The binder covers a largely helical patch of Autophagy protein 5 from Peronosporaceae, where methionines and aromatic rings lie among charged and polar side chains and a short loop runs between helices. The binder is a nanobody (VHH), and residues are numbered sequentially along each chain, not by an antibody scheme. Every structure and outcome here is computed by a predictive model, and none rests on a binding measurement.

Target sequence: MSYLVSQTRDVVEYFQDAAPPMSAMQGASIWFEAKGVPLHWHLPFGLLRDLLCGVNGDEDLPWALTVHFLGFPSDVLLPCDNEQSVESHFMHSLKQATFLRMGSTKAVMALPEAQQTQIWTSIAQNDYDSYREATQELHLSGGVDASALRHLPLRVHLDNAPAIQMPIAPLQNGREKTLLEVLNYLLPDLYPSATPDSASNTETLKFQLIVHGIPVPAEVSIVELYRNFSYADGFLYVTVLAQPS

Starting nanobody: EVQLVESGGGVVQPGGSLRLSCAASGFLFRWNAMSWVRQAPGKGPEWVSSINFLGDNTLYADSVKGRFTISRDNSKNTLYLQMNSLRPEDTALYYCARDYDDENLGNLENLDLHSSQGTLVTVSS

Co-folded model of the target and the binder:
Amino acid sequence: MSYLVSQTRDVVEYFQDAAPPMSAMQGASIWFEAKGVPLHWHLPFGLLRDLLCGVNGDEDLPWALTVHFLGFPSDVLLPCDNEQSVESHFMHSLKQATFLRMGSTKAVMALPEAQQTQIWTSIAQNDYDSYREATQELHLSGGVDASALRHLPLRVHLDNAPAIQMPIAPLQNGREKTLLEVLNYLLPDLYPSATPDSASNTETLKFQLIVHGIPVPAEVSIVELYRNFSYADGFLYVTVLAQPS
Amino acid sequence: EVQLVESGGGVVQPGGSLRLSCAASGFLFRWNAMSWVRQAPGKGPEWVSSINFLGDNTLYADSVKGRFTISRDNSKNTLYLQMNSLRPEDTALYYCARDYDDENLGNLENLDLHSSQGTLVTVSS
Repeated sequence: MSYLVSQTRDVVEYFQDAAPPMSAMQGASIWFEAKGVPLHWHLPFGLLRDLLCGVNGDEDLPWALTVHFLGFPSDVLLPCDNEQSVESHFMHSLKQATFLRMGSTKAVMALPEAQQTQIWTSIAQNDYDSYREATQELHLSGGVDASALRHLPLRVHLDNAPAIQMPIAPLQNGREKTLLEVLNYLLPDLYPSATPDSASNTETLKFQLIVHGIPVPAEVSIVELYRNFSYADGFLYVTVLAQPS
Repeated sequence: EVQLVESGGGVVQPGGSLRLSCAASGFLFRWNAMSWVRQAPGKGPEWVSSINFLGDNTLYADSVKGRFTISRDNSKNTLYLQMNSLRPEDTALYYCARDYDDENLGNLENLDLHSSQGTLVTVSS
């Protein structure tokens, strides 16, 4: 998992001959665009691709981005002063995910300062081995025990709106919930809780569920999705896209 | 290895002002919400104020609202409490703490209180 802002230094170095002088850009942030849409820098790169490309993401590889050095769209994008803004959003998400799983942020906050620094440094440098070493005691992803999990950290994105997030118990009557059951709770207008009579569950609203660029069936266990597809901030992200007909 | 060191306490007359500081080390200060707590002689601890990790969300106990201002400087790993219009009932040992509940700041049960000695504020004529 990576963030657009963590690549800013390499982008500036690569385009120095074509870019305005850095002194002329003082007080301005560089920003990225894909397909005419400004990219939200606080979201993980893979999530941005899922939102913009859907199931056709592989057709857009390598993903062509436009870098801008002027004209930051402050009415669309959150302010981004520097890489510490991205670090702060990442850490906030990691704390929230830890709180949802365990009822406290202590597992992250009690780590030695050097180990906490290693968590962010590994993300910024895309160093998976270093990240896994620093987060070993947090038992993320595949190490999750569903019976010990208070709430499953889940964010659902439905277009450019803020993520939908509610406390989600992973089990019901000792059985792992399906993604559909969770969506019935989070998005009842799109995924109504249907009895076998399902007359109100019209087939006119066709939505695709995407995780890490992969379409996933609604009947899959939410715990299995978390174990296999959670992001480095400890959240599972599910993108809901309308299918074109 | 977590250390929180308070300073700035002292004796002041009613209506006076003091500014408390809390120097933090041994953890990433910028990752942590912080709180001020006070304990008057013969009483239990009382939550005073909290601030989130960015500094853009602050909360105050009703007894100090409008008179006290919490702030932080993440570049200096320092938490502050500006206390104005001090009253005799503000006399207490003041200490800072990490606040582990980012979603519901100011709950004493979620504060890490064992790391500090505090600074004494005495308001008397």

At the start, binder W31 lies against target M91, M109 and Q116 and hydrogen-bonds to E87, which also forms a salt bridge with binder R30. Binder F53 rests on target S88 and H92, binder Y100 on target K106 and M109, and binder D102 pairs with target K95. Each variant is compared with the current lead, initially this design.

What happens when the binder takes the substitution N32->Y? The modelled interface improves, and this variant becomes the current lead. Asparagine only grazes target K95 and M109, whereas tyrosine lies against M109 and hydrogen-bonds to its backbone and to target Q116. The benefit could come from the ring's broad surface or from the new bonds, and this variant alone cannot separate them.

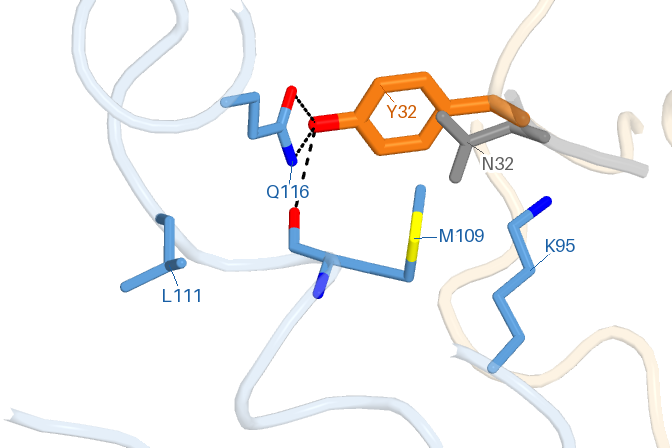
Binder N32->Y, with the old side chain gray, the new one orange, and target K95, M109, L111 and Q116 blue. These views use one predicted model apiece and draw its polar contacts as dashes; the text counts only contacts that most of the models share.

Does a larger ring, F27->W, make a difference? The ranking hardly moves, so F27 stays. Phenylalanine just brushes target E113 and tryptophan rests against it more fully, but added contact with a flexible, charged side chain seems to be worth little.

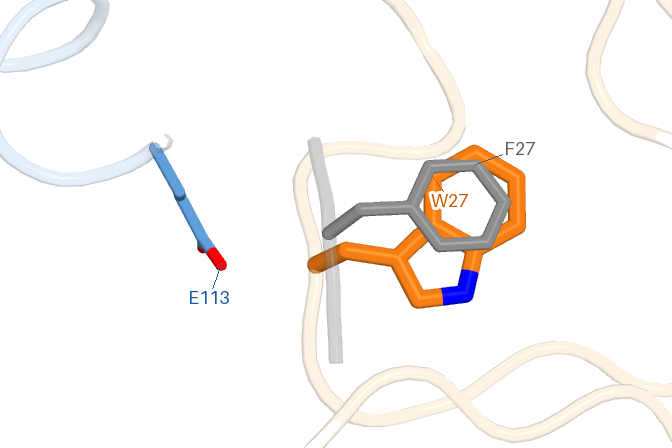
Binder F27->W beside target E113.

How does the binder respond to W31->P? It ranks far worse, and W31 is kept. In the current lead, tryptophan touches target E87, M91, Q116 and W120, hydrogen-bonds to E87, and makes a backbone hydrogen bond with K95. The proline variant cannot be placed reliably on the target, so its contacts are unknown. Proline removes the large ring and constrains the backbone, and either could contribute.

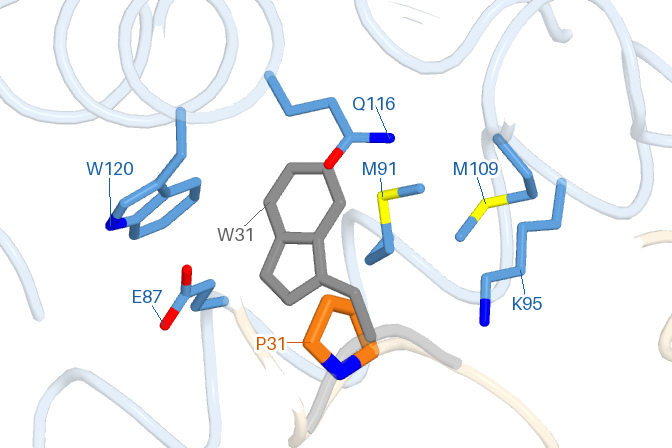
Binder W31->P, laid onto the earlier design's pose, with target E87, M91, K95, M109, Q116 and W120.

What comes of shortening a side chain with L54->V? Predicted binding is essentially unchanged, and the current lead stands. Both residues only skim target S88, which suggests that little depends on this contact.

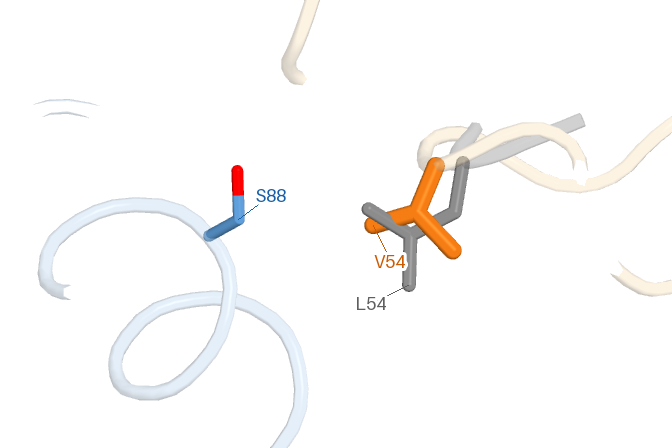
Binder L54->V next to target S88.

And if the binder trades a charge for a ring, with E109->W? The substitution is predicted to weaken binding and is dropped. Glutamate and tryptophan alike make only glancing contact with target K106, so the contacts do not explain the result. Losing a longer-range attraction to that lysine is one possibility.

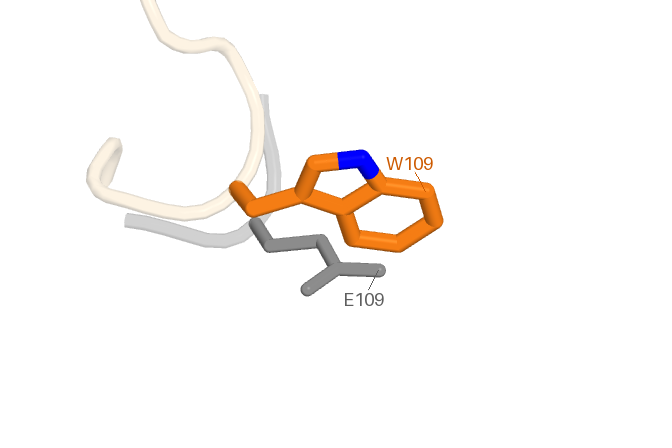
Binder E109->W, with no target residue close enough to be drawn.

Where does a smaller ring, Y32->H, leave the design? It ranks about level with the current lead, which keeps tyrosine. Histidine still lies against target M109 and bonds to its backbone, but lacks the hydrogen bond to target Q116. That bond therefore appears dispensable.

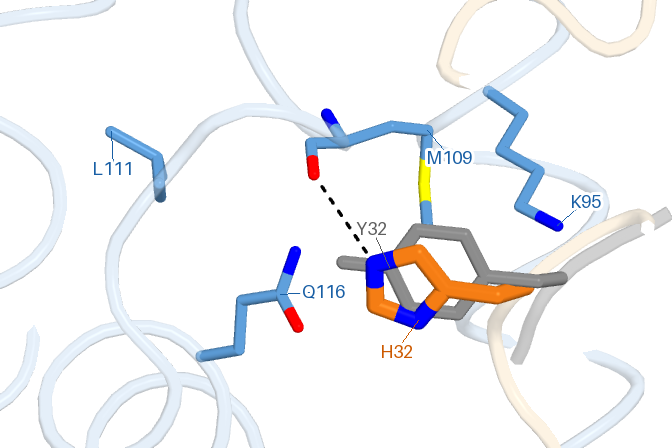
Binder Y32->H among target K95, M109, L111 and Q116.

What does the small polar residue in W31->S do? The modelled interface deteriorates, so tryptophan remains. Serine preserves the backbone hydrogen bond with target K95 but gives up the bond to E87 and all the ring's packing, and binder Y32 loses its bond to the target M109 backbone. New contacts form from binder L28, L54 and D101 to target E113, H92 and S104, respectively, yet apparently cannot replace a large ring touching several residues at once.

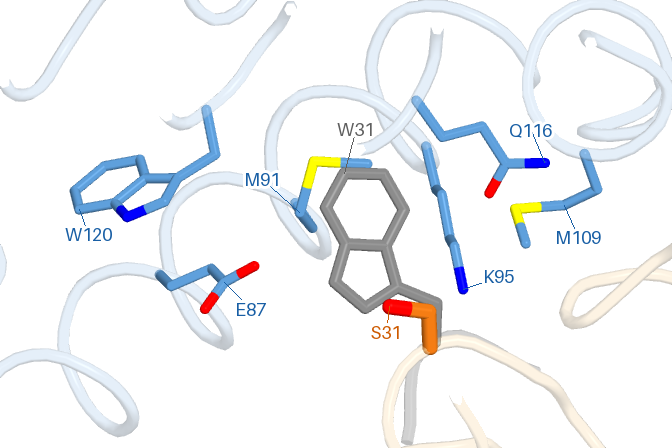
Binder W31->S with target E87, M91, K95, M109, Q116 and W120.

How does an aliphatic side chain fare in Y32->L? This variant is predicted to bind more weakly and is set aside. Leucine still meets target M109 but makes neither of tyrosine's hydrogen bonds. Elsewhere, binder F27 gains a backbone hydrogen bond with target E113, and binder W31 reaches target I119. Hydrophobic contact alone seems insufficient at position 32.

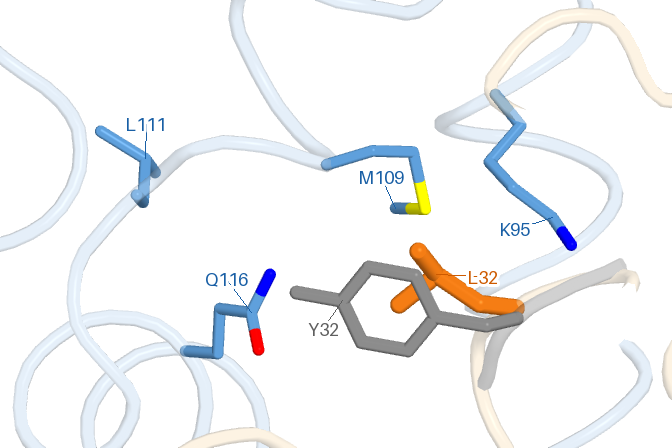
Binder Y32->L near target K95, M109, L111 and Q116.

What follows from replacing an acid with a ring in E103->F? The result is a predicted gain, and the variant becomes the current lead. Glutamate touches only target F99, while phenylalanine fits against H92, K95, Q96, F99 and T105. The rings and the carbon-rich stretches of these side chains probably offer a surface better suited to a nonpolar ring than to a carboxylate, which prefers water.

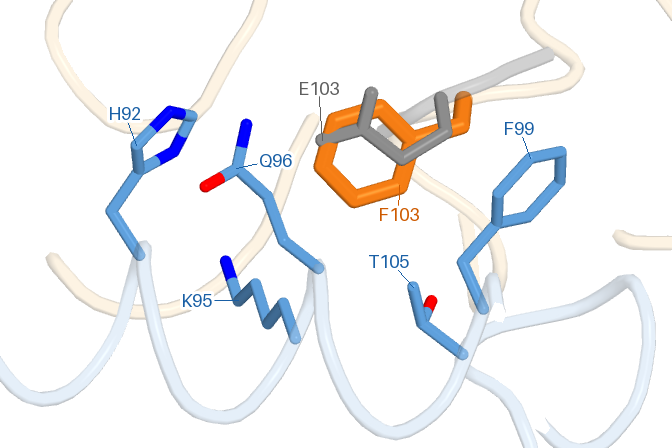
Binder E103->F with target H92, K95, Q96, F99 and T105.

Does moving a methyl branch, L28->I, matter? It is predicted to strengthen binding, and I28 is carried forward. Leucine rests against target E113 and Q116, and isoleucine against E113 alone, so the contacts offer no clear reason. Branching nearer the backbone may help the binder's loop hold a suitable shape.

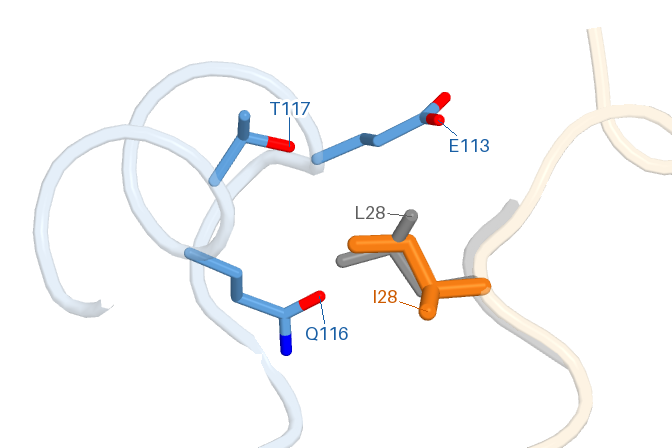
Binder L28->I beside target E113, Q116 and T117.

What about a polar ring at the same position, I28->H? The variant ranks worse, and isoleucine stays. Histidine exchanges packing against target E113 for a hydrogen bond to target T117. Meanwhile, binder W31 loses its bond to target E87, and binder F53 its contact with target K95. The new bond may come at the price of disturbing other parts of the interface.

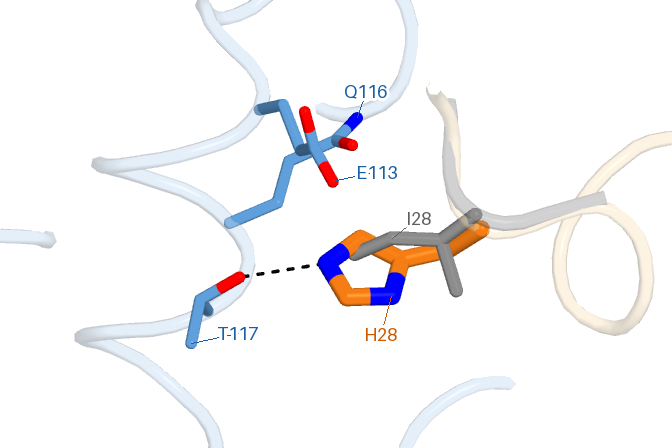
Binder I28->H beside target E113, Q116 and T117.

How does the fused ring of Y32->W compare? There is no appreciable predicted change, so Y32 is retained. Tryptophan lies against target M109 without either of tyrosine's hydrogen bonds, while binder I28 gains a backbone bond with target E113 and binder L54 meets target H92. Those additions may compensate. Still, tyrosine, histidine and tryptophan fare alike while asparagine and leucine trail, which points to an aromatic ring as the useful feature.

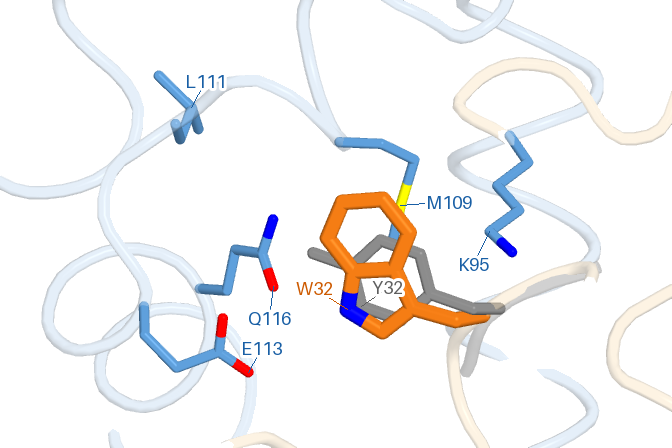
Binder Y32->W among target K95, M109, L111, E113 and Q116.

What is the effect of adding a hydroxyl through F53->Y? The modelled interface deteriorates sharply, and the variant is discarded. Phenylalanine sits against target M91, H92 and K95. Tyrosine keeps H92 but meets S88 in place of the other two, and binder D102 no longer lies against target K95. Plausibly the hydroxyl cannot be accommodated where the ring sat and pushes it aside.

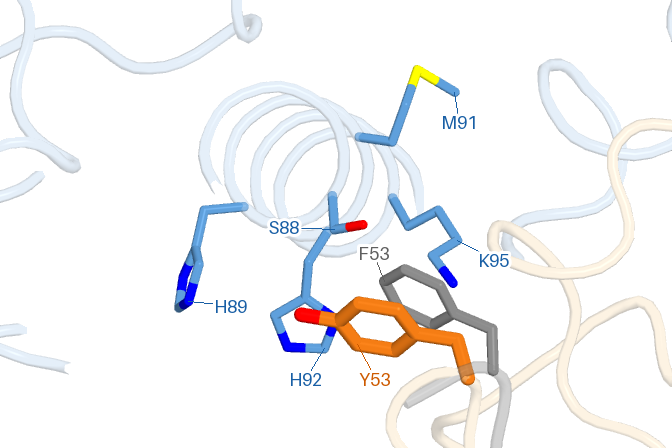
Binder F53->Y with target S88, H89, M91, H92 and K95.

What if a side chain is removed altogether, as in R30->G? The predicted loss is large, so R30 stays. Arginine rests on target Q84 and forms a salt bridge with target E87, whereas glycine holds no lasting contact. Binder I28 picks up target Q116 and T117, evidently to little avail. The missing charge pair is a likely cause, though glycine may also loosen the loop.

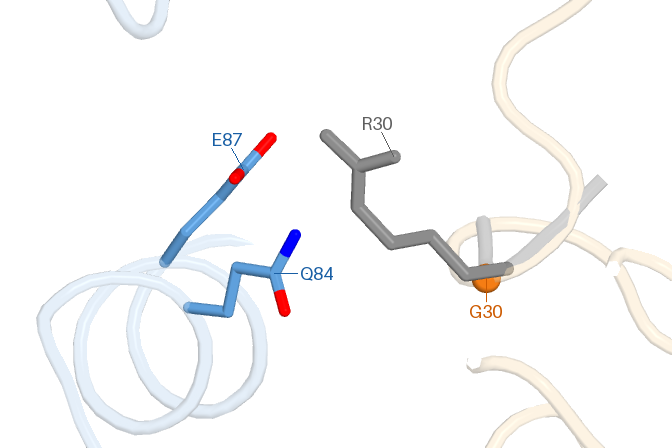
Binder R30->G near target Q84 and E87.

How does the design take a small polar side chain in F53->S? It is predicted to bind far more weakly, and phenylalanine is kept. Serine hydrogen-bonds to target K95 but forfeits the packing against M91, H92 and K95. Binder L54 gains contact with target H92, while binder Y100 loses target K106. Together with the tyrosine variant, this suggests a site that needs a nonpolar ring of closely matched size.

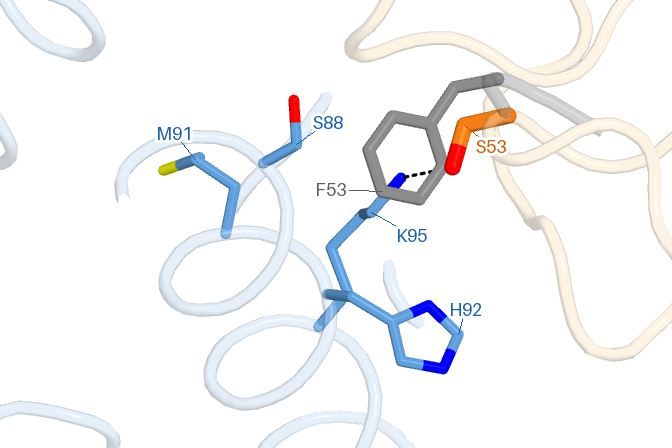
Binder F53->S with target S88, M91, H92 and K95.

The best design overall carries N32->Y, E103->F and L28->I. It ranks far better than the start, and its interface is predicted with confidence.

Final nanobody: EVQLVESGGGVVQPGGSLRLSCAASGFIFRWYAMSWVRQAPGKGPEWVSSINFLGDNTLYADSVKGRFTISRDNSKNTLYLQMNSLRPEDTALYYCARDYDDFNLGNLENLDLHSSQGTLVTVSS

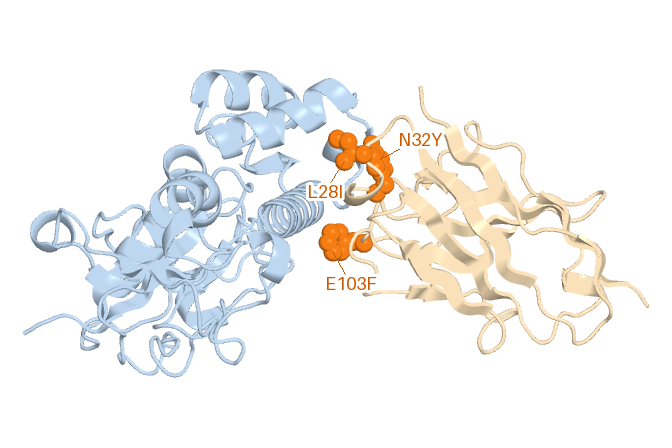
The whole final complex, with the target pale blue, the binder pale orange, and the side chains that differ from the start as orange spheres.

What, then, does this target want from a binder? The predictions favor aromatic side chains spread across its helical face: tryptophan at binder position 31 against target E87, M91, Q116 and W120, phenylalanine at 53 against target M91, H92 and K95, and phenylalanine at 103 beside target F99 and its neighbors. Binder position 32 calls for a ring against target M109, with tyrosine, histidine and tryptophan serving about equally. Arginine is favored at 30, opposite target E87, and isoleucine at 28, beside target E113. Binder Y100, D101, D102 and N104 add contacts with target K95 and the stretch from G103 to A110, although no variant tests them.

The predictions argue against shrinking binder R30, W31 or F53, adding a hydroxyl at 53, or placing leucine at 32, histidine at 28 or tryptophan at 109. The conservative substitutions tried at 27 and 54 make little difference. Above all, they favor preserving well-fitted rings and the salt bridge to target E87 over gaining an isolated hydrogen bond.